Client: The target is a CpXC domain-containing protein from Lachnospiraceae.

Target sequence: MSKHHIEKVTCPSCHHEGDFEVWDSINTVLNPEMKEKVLNQSIFLYTCPNCGETFRLNYPTLYHQMEDLVMIYLVPESEVEKTYEMFYGENALADYRTEKYLNRIVTSANQLIEKIKIFDAGKDGRIN

Starting minibinder: ELAKLLEKLEKAEDVDDEKQYKLFKKYNKKFVKEFEKSGGKDPEILEKFEKFILLMMKFIRKIQ

Computed backbone of the complex, before any changes:
């Protein structure tokens, strides 16, 4: 099951406190509807219920396109080196990262979306 | 079996970082073994692996 939780946010324009849904992980088999929301970036957008202004709130998330054995890790730039060490060294993920799984580390929503679109285009043979 | 390992990792969030790191390293070997036995086609194993990775991402953030 995709994991998500609610965080409190303060609108920078009107200072109203609201609830924002943060997606810790997204699994495209378990929540097929979430892939579109990743691609259109709505999972990173907050609209204040008091003043109606919309602003971007980026956060780390694990994107798992499970039907295709794709995992994309959206992490802050400050975590990239430790993430590489933990996933690619002799540590936790070195052996799991076999020829069958595609793993990528990205640091922005735009990079995440770009990787998804490139993978899907190569899978379908429609775009190259 | 893999569910019990995940539960132990969750309960270990409060132990010191070196011990928690060693648990991730130990359990990674067990996840790799189960993934290879299934040929990468067992959705329950893939879901548990996703949770294992998510816990590791949380750990990495903690030790920054």

Consultant: None of these binders has been made or tested, so every structure and binding effect is a prediction.

Client: Is binding to the target preserved in the V32G/I53M design?

Consultant: Preserved and improved, by prediction. Binder I53 rests against target L62, M71 and Y73. The longer, flexible methionine gives up L62 but reaches target F87 and L93, and may fit this hydrophobic patch better. V32G loses contact with target D95 and only grazes R97. Neither swap can be credited alone, and both enter the parent sequence, the best design so far, on which the next is built.

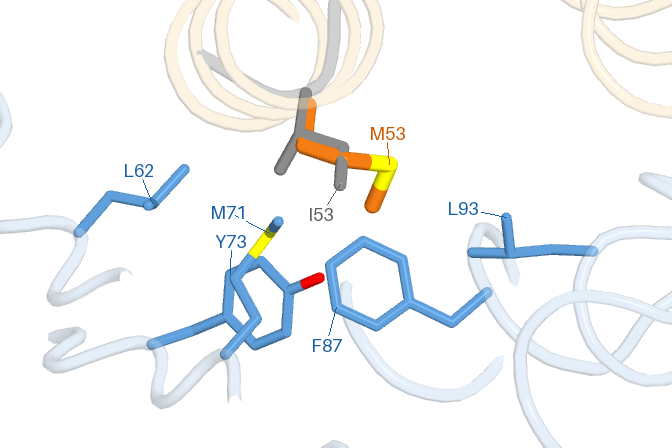
I53M, with the old side chain gray, the new one orange, and target L62, M71, Y73, F87 and L93 blue. The close-ups each come from a single predicted structure, whose polar contacts are dashed; the text goes by what most predictions agree on, which may be fewer bonds.

Client: Tell me whether F49I/L54V leaves binding better or worse than the parent sequence.

Consultant: Better, as modelled. Binder F49 contacts target M71, R97 and Y101, whereas isoleucine settles against Y96. L54V keeps target D24 and L62 but leaves K3, which gains a salt bridge with binder E10. Smaller hydrophobic side chains may let the third helix seat more comfortably. Both swaps carry forward.

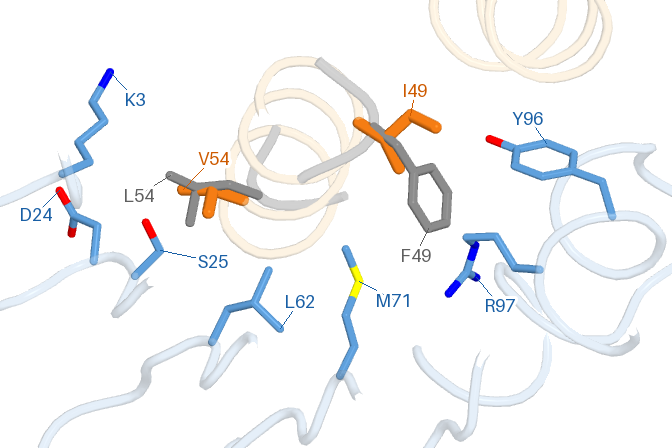
F49I/L54V with target K3, D24, L62, M71, Y96 and R97.

Client: How would binding shift if the binder took on F35K/L46V?

Consultant: It would likely weaken sharply. Binder F35 lies against target Y96, K100 and Y101; lysine keeps only Y101 and adds a salt bridge to E99. L46V retains target M66 but loses L69 and Y101. The new charge pair apparently cannot repay the lost packing.

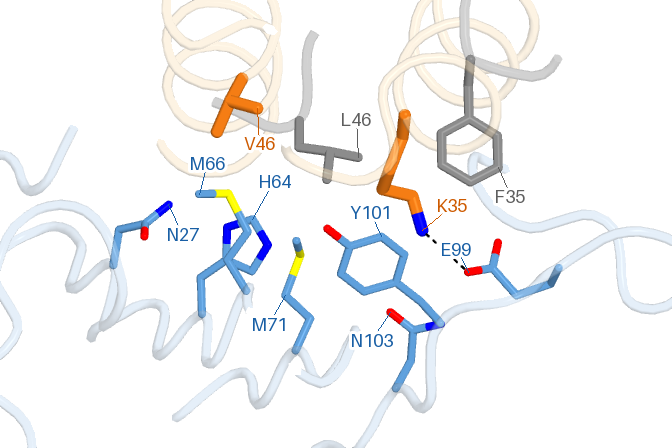
F35K/L46V with target M66, E99 and Y101.

Client: Should I prioritize L46F/Q64H when choosing which binders to make?

Consultant: No, deprioritize it; predicted binding falls steeply. L46F still meets target M66, L69 and Y101. At the binder's tail, Q64H keeps target E79 and adds a hydrogen bond to the S78 backbone. These contacts don't explain the drop.

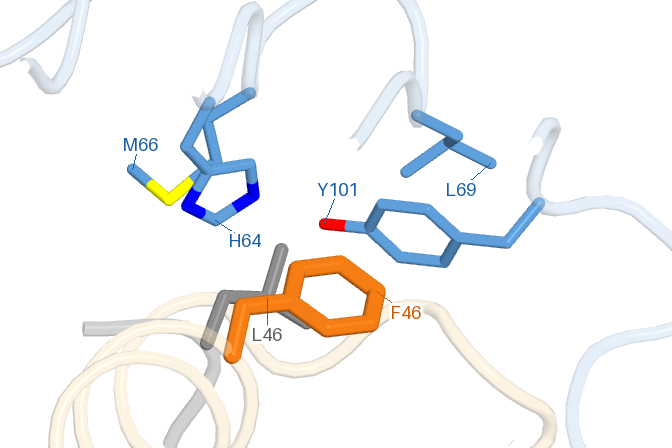
L46F with target H64, M66, L69 and Y101.

Client: Is binding preserved with F35W/M53H?

Consultant: No, it's predicted to be greatly reduced. In the parent sequence, binder F35 meets target Y96, K100 and Y101, while binder M53 meets target Y73, F87, L93 and R97. This design cannot be placed reliably, so its contacts are unknown. A polar histidine may be unsuited to methionine's largely hydrophobic site.

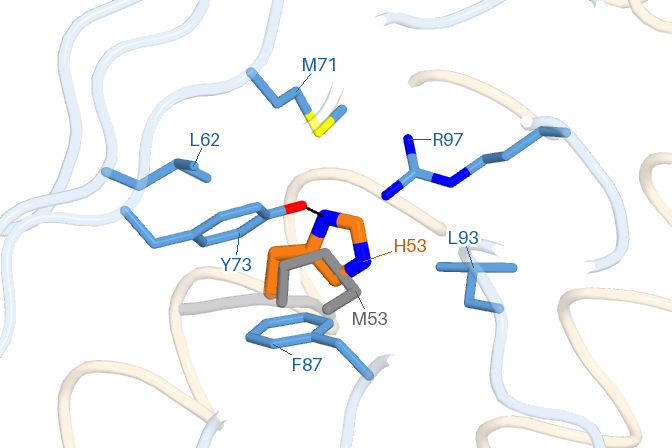
M53H with target Y73, F87, L93 and R97.

Client: Does F35P/I49E bind better or worse than the parent sequence?

Consultant: Far worse, by prediction. F35P keeps only target Y96, and proline may distort the second helix. I49E trades packing against target Y96 for a salt bridge with R97. The binder shifts position, and its L46 loses target L69 and Y101.

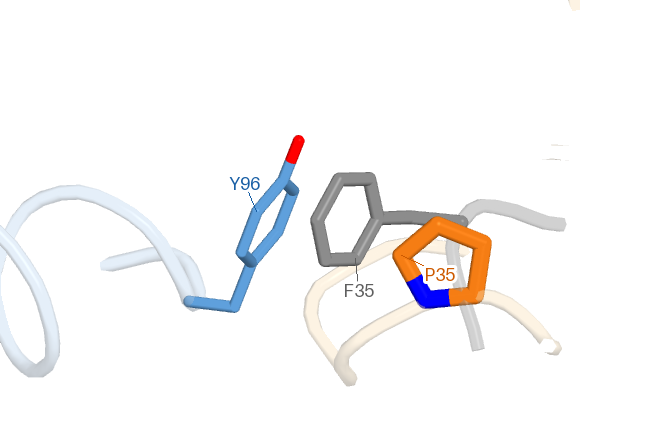
F35P beside target Y96, with the old binder overlaid on the new pose.

Client: How would binding shift with F35L/L46Q/F52M?

Consultant: It would likely weaken. F35L retains only target Y101. L46Q hydrogen-bonds to the backbone of target M66 but leaves L69 and Y101, and F52M loses target L93. Again, a polar gain seems a poor exchange for hydrophobic coverage.

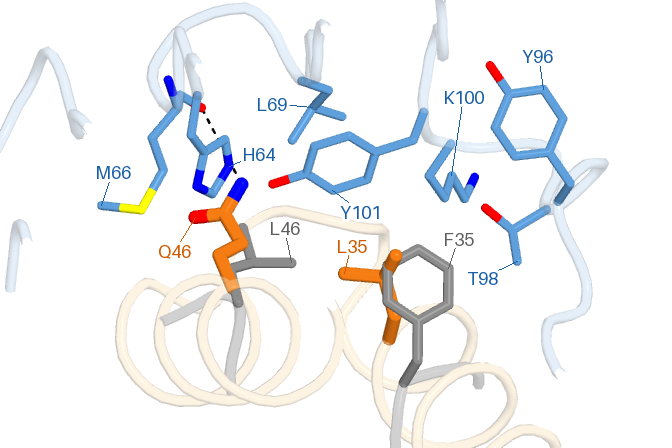
F35L/L46Q with target M66, L69, Y96, K100 and Y101.

Client: Should I prioritize Y21F/M53G/K58L?

Consultant: No; computed binding drops a long way. M53G removes the side chain lying against target Y73, F87, L93 and R97, probably leaving a hollow and loosening the helix. K58L still touches target D24 but cannot form the salt bridge. The binder moves, with Y21F adding target K82 and E85 to its M86 contact.

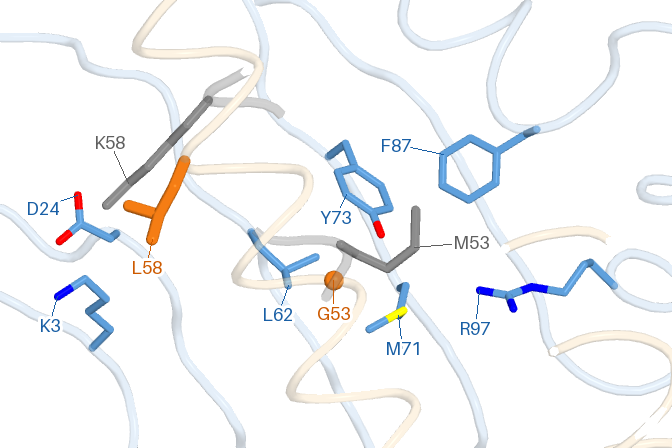
M53G/K58L with target D24, L62, M71, Y73 and F87.

Client: Does G32V/G40V/M57I preserve binding?

Consultant: No, expected binding is much reduced. M57I keeps target Y73 and exchanges T61 for F87. G40V, in a loop, reaches target V29 and M66, while G32V finds no stable partner. The binder repositions, perhaps because valine strains a loop shaped around glycine, though no single cause is isolated.

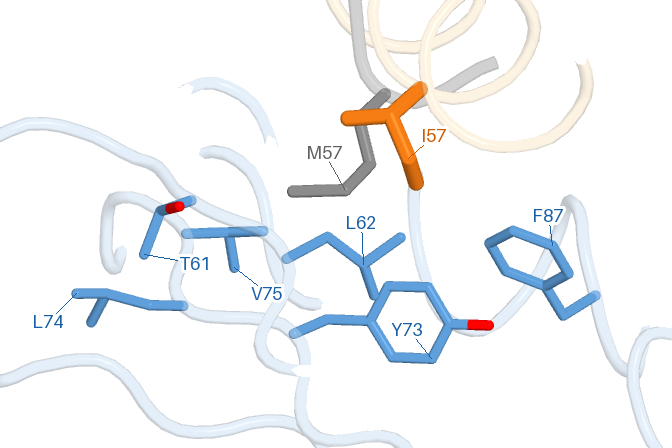
M57I with target T61, L62, Y73 and F87.

Client: Tell me whether N28G/M56I leaves binding better or worse.

Consultant: Neither; predicted binding looks about equal. N28G, on the second helix, gives up a hydrogen bond to the backbone of target L93. M56I keeps target F87 and L93 but loses M86. Either those lost contacts matter little or the swaps offset each other. The parent sequence stays as it is.

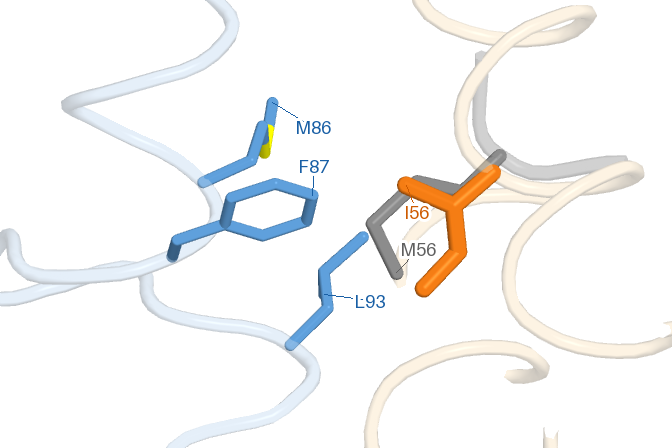
M56I with target M86, F87 and L93.

Client: What would F52T/K58N do to binding?

Consultant: It would probably weaken it. On the binder's third helix, F52 leans on target L93 and K58 pairs with target D24. Neither shorter, polar replacement holds a lasting contact, so either loss could contribute.

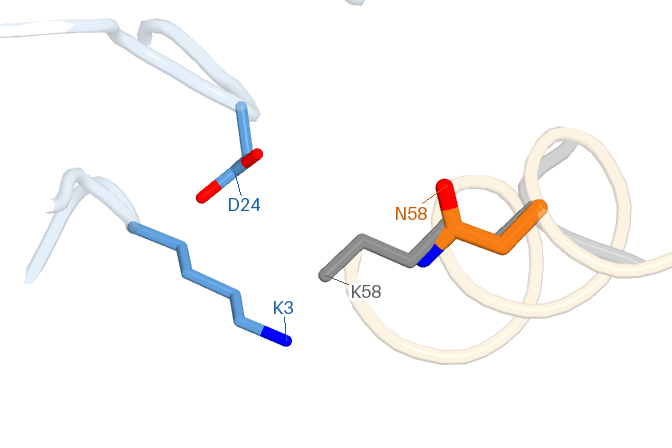
K58N with target K3 and D24.

Client: Is F31Y/R61T a design to prioritize?

Consultant: No, deprioritize it; modelled binding falls. Binder R61 lies along target P60 and forms a salt bridge with E79, whereas threonine offers just a hydrogen bond to E79. Binder position 31 only skims target Y96 with either ring, so losing arginine's reach and charge is the likelier cause.

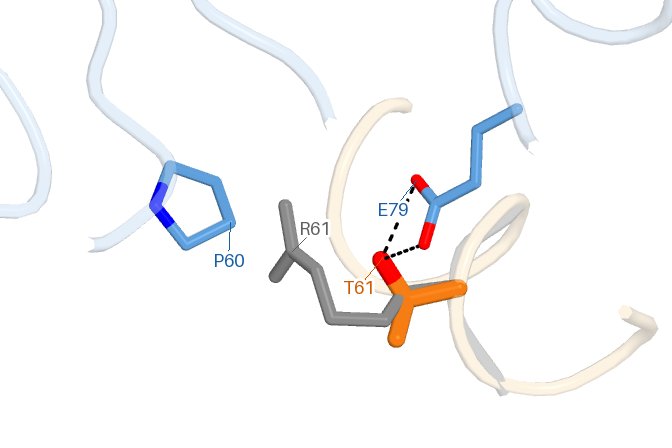
R61T with target P60 and E79.

Client: Is binding preserved in the N28R/F52W design?

Consultant: No, it's predicted to fall substantially. Both original residues contact target L93, and both replacements leave it. Arginine touches target A92 and hydrogen-bonds to the M86 backbone, while tryptophan moves onto target M86 and F87. The larger side chains may not fit around L93.

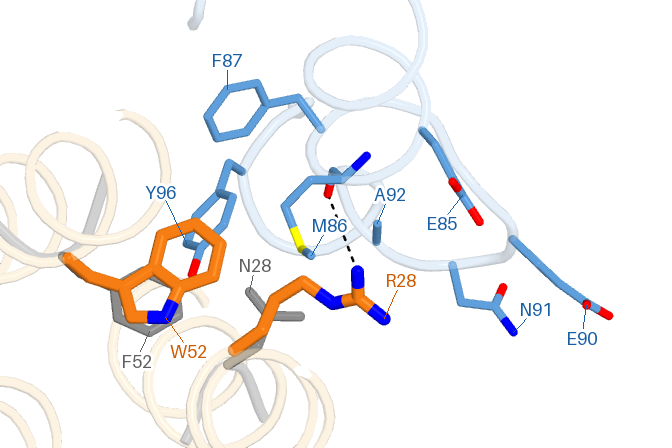
N28R/F52W with target M86, F87 and A92.

Client: Is N28G/I45V better or worse than the parent sequence?

Consultant: Neither; computed binding is about level, and the swaps aren't kept. Binder position 45 has no consistent target contact before or after. N28G again loses its hydrogen bond to target L93, strengthening the case that this bond is dispensable.

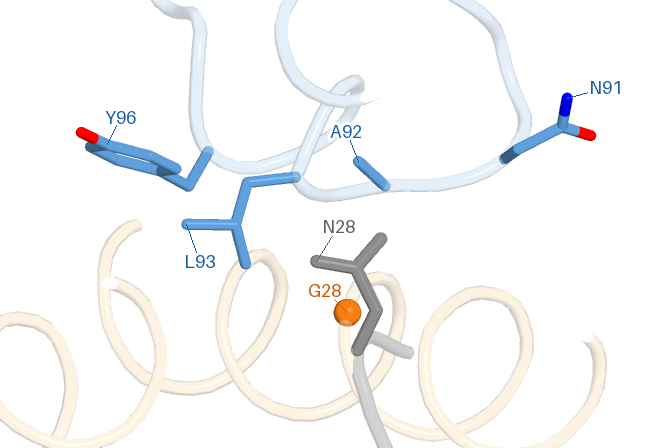
N28G with target A92, L93 and Y96.

Client: How would binding respond to N28S/F31Y/M57Q?

Consultant: It would likely weaken a great deal. N28S preserves the hydrogen bond to target L93, and F31Y loses only a faint touch on target Y96. M57Q drops target T61 and puts a polar amide against Y73, making it a plausible but unproven culprit. Binder K58 also loses its salt bridge to target D24.

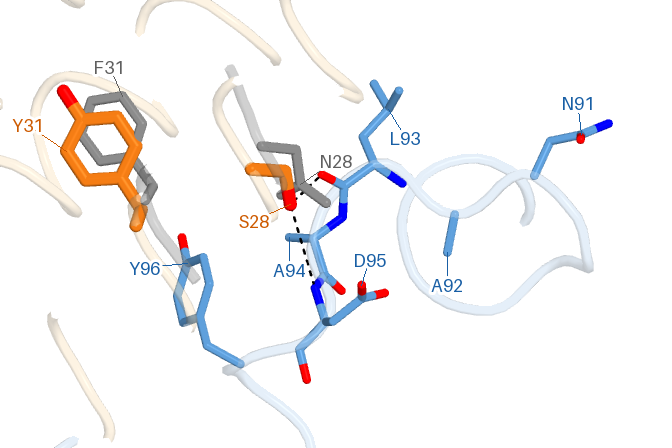
N28S/F31Y with target A92, L93, A94 and Y96.

Client: Should F35W/P43I be high on my list?

Consultant: No; predicted binding declines. F35W holds target Y96 and Y101 but loses K100, while P43I turns a light touch on target M66 into packing. Binder E50 also stops packing against target N27. The bulkier ring may disturb the fit despite remaining aromatic.

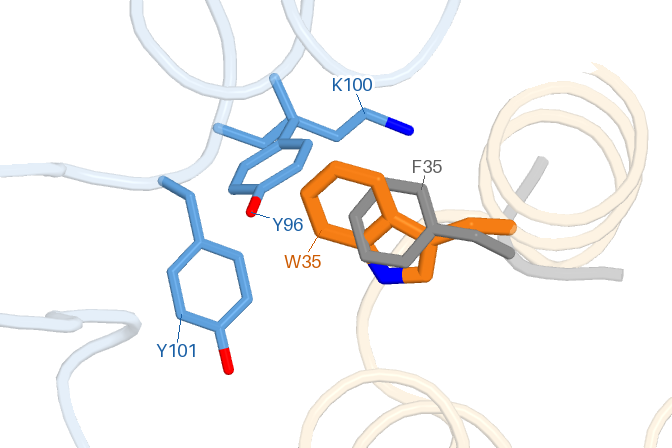
F35W with target Y96, K100 and Y101.

Client: Does binding hold up with E50H/M53I?

Consultant: No, it's heavily reduced in the prediction. Binder E50 hydrogen-bonds to target S25, N27 and H64. Histidine keeps the S25 and H64 bonds and adds one to the target M1 backbone, but lacks the N27 bond and the negative charge. M53I gains target L62 and M71 while losing L93. Contacts remain plentiful, so their chemistry and geometry may matter more than their abundance.

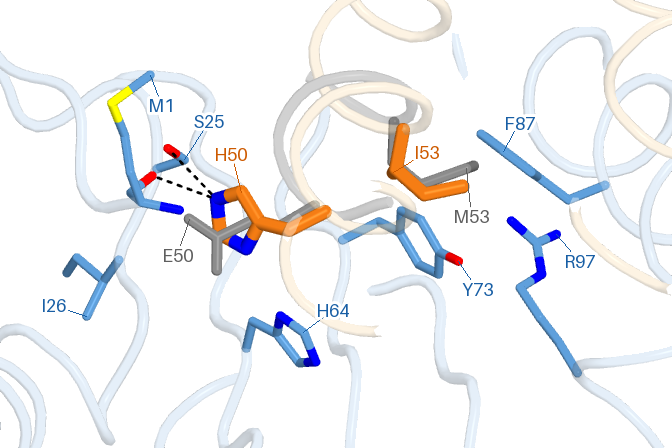
E50H/M53I with target M1, S25, H64, Y73, F87 and R97.

Client: Tell me whether K51Q/M56I/Q64N binds better or worse than the parent sequence.

Consultant: Better, as predicted. Binder K51 has no regular partner, but glutamine rests against target K3, perhaps because charge repulsion is gone. Q64N keeps target E79 and adds K82 and a hydrogen bond to the S78 backbone. Q64H makes that bond too, in a losing design, so it guarantees nothing. M56I retains target M86, F87 and L93. The credit can't be divided, and all three swaps join the parent sequence.

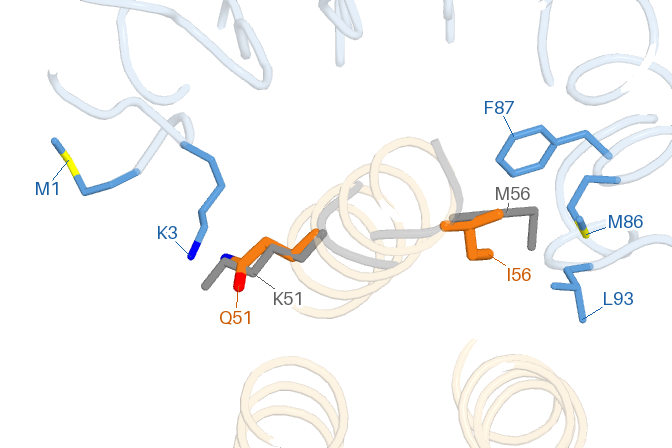
K51Q/M56I with target K3, M86, F87 and L93.

Client: How would binding shift if the binder took on D14K/F24M?

Consultant: It would probably not shift. Binder position 14 is in a loop and has no settled target contact with either charge. F24M makes firmer contact with target L93, without evident benefit. Neither swap is kept.

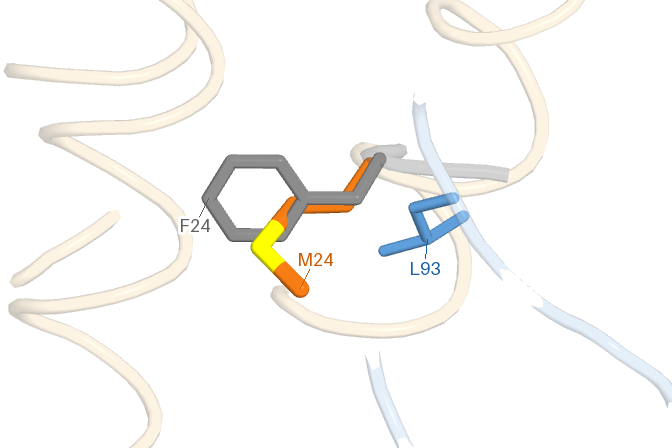
F24M with target L93.

Client: Which design is best overall, and what does this target want from a binder?

Consultant: The best carries V32G/F49I/K51Q/I53M/L54V/M56I/Q64N. It is predicted to bind far better than the start, with a confidently modelled interface.

Final sequence: ELAKLLEKLEKAEDVDDEKQYKLFKKYNKKFGKEFEKSGGKDPEILEKIEQFMVLIMKFIRKIN

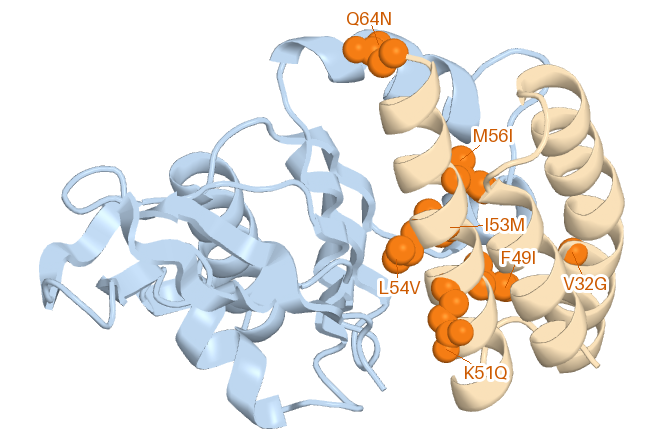
The final complex, with the target pale blue, the binder pale orange and side chains that differ from the start as orange spheres.

Consultant: The predictions favor a hydrophobic face along the binder's third helix. Flexible M53 and M57 cover target Y73 and F87, flanked by compact, branched side chains: I49 against target Y96, V54 against L62, and I56 and I60 against M86. They also favor keeping binder L46 by target M66 and Y101, and phenylalanine at binder positions 35 and 52.

Around that face, they favor matched polar groups: binder E50 bonding to target S25, N27 and H64, binder K58 pairing with target D24, and binder R61 reaching target P60 and E79. Neutral amides suit binder positions 51 and 64, while position 28 tolerates glycine.

They disfavor polar residues or glycine at binder position 53, departures from methionine at 57, changes in size at 35, 46 or 52, and giving up hydrophobic packing for a salt bridge or hydrogen bond. Every design combines swaps, so each preference is an inference.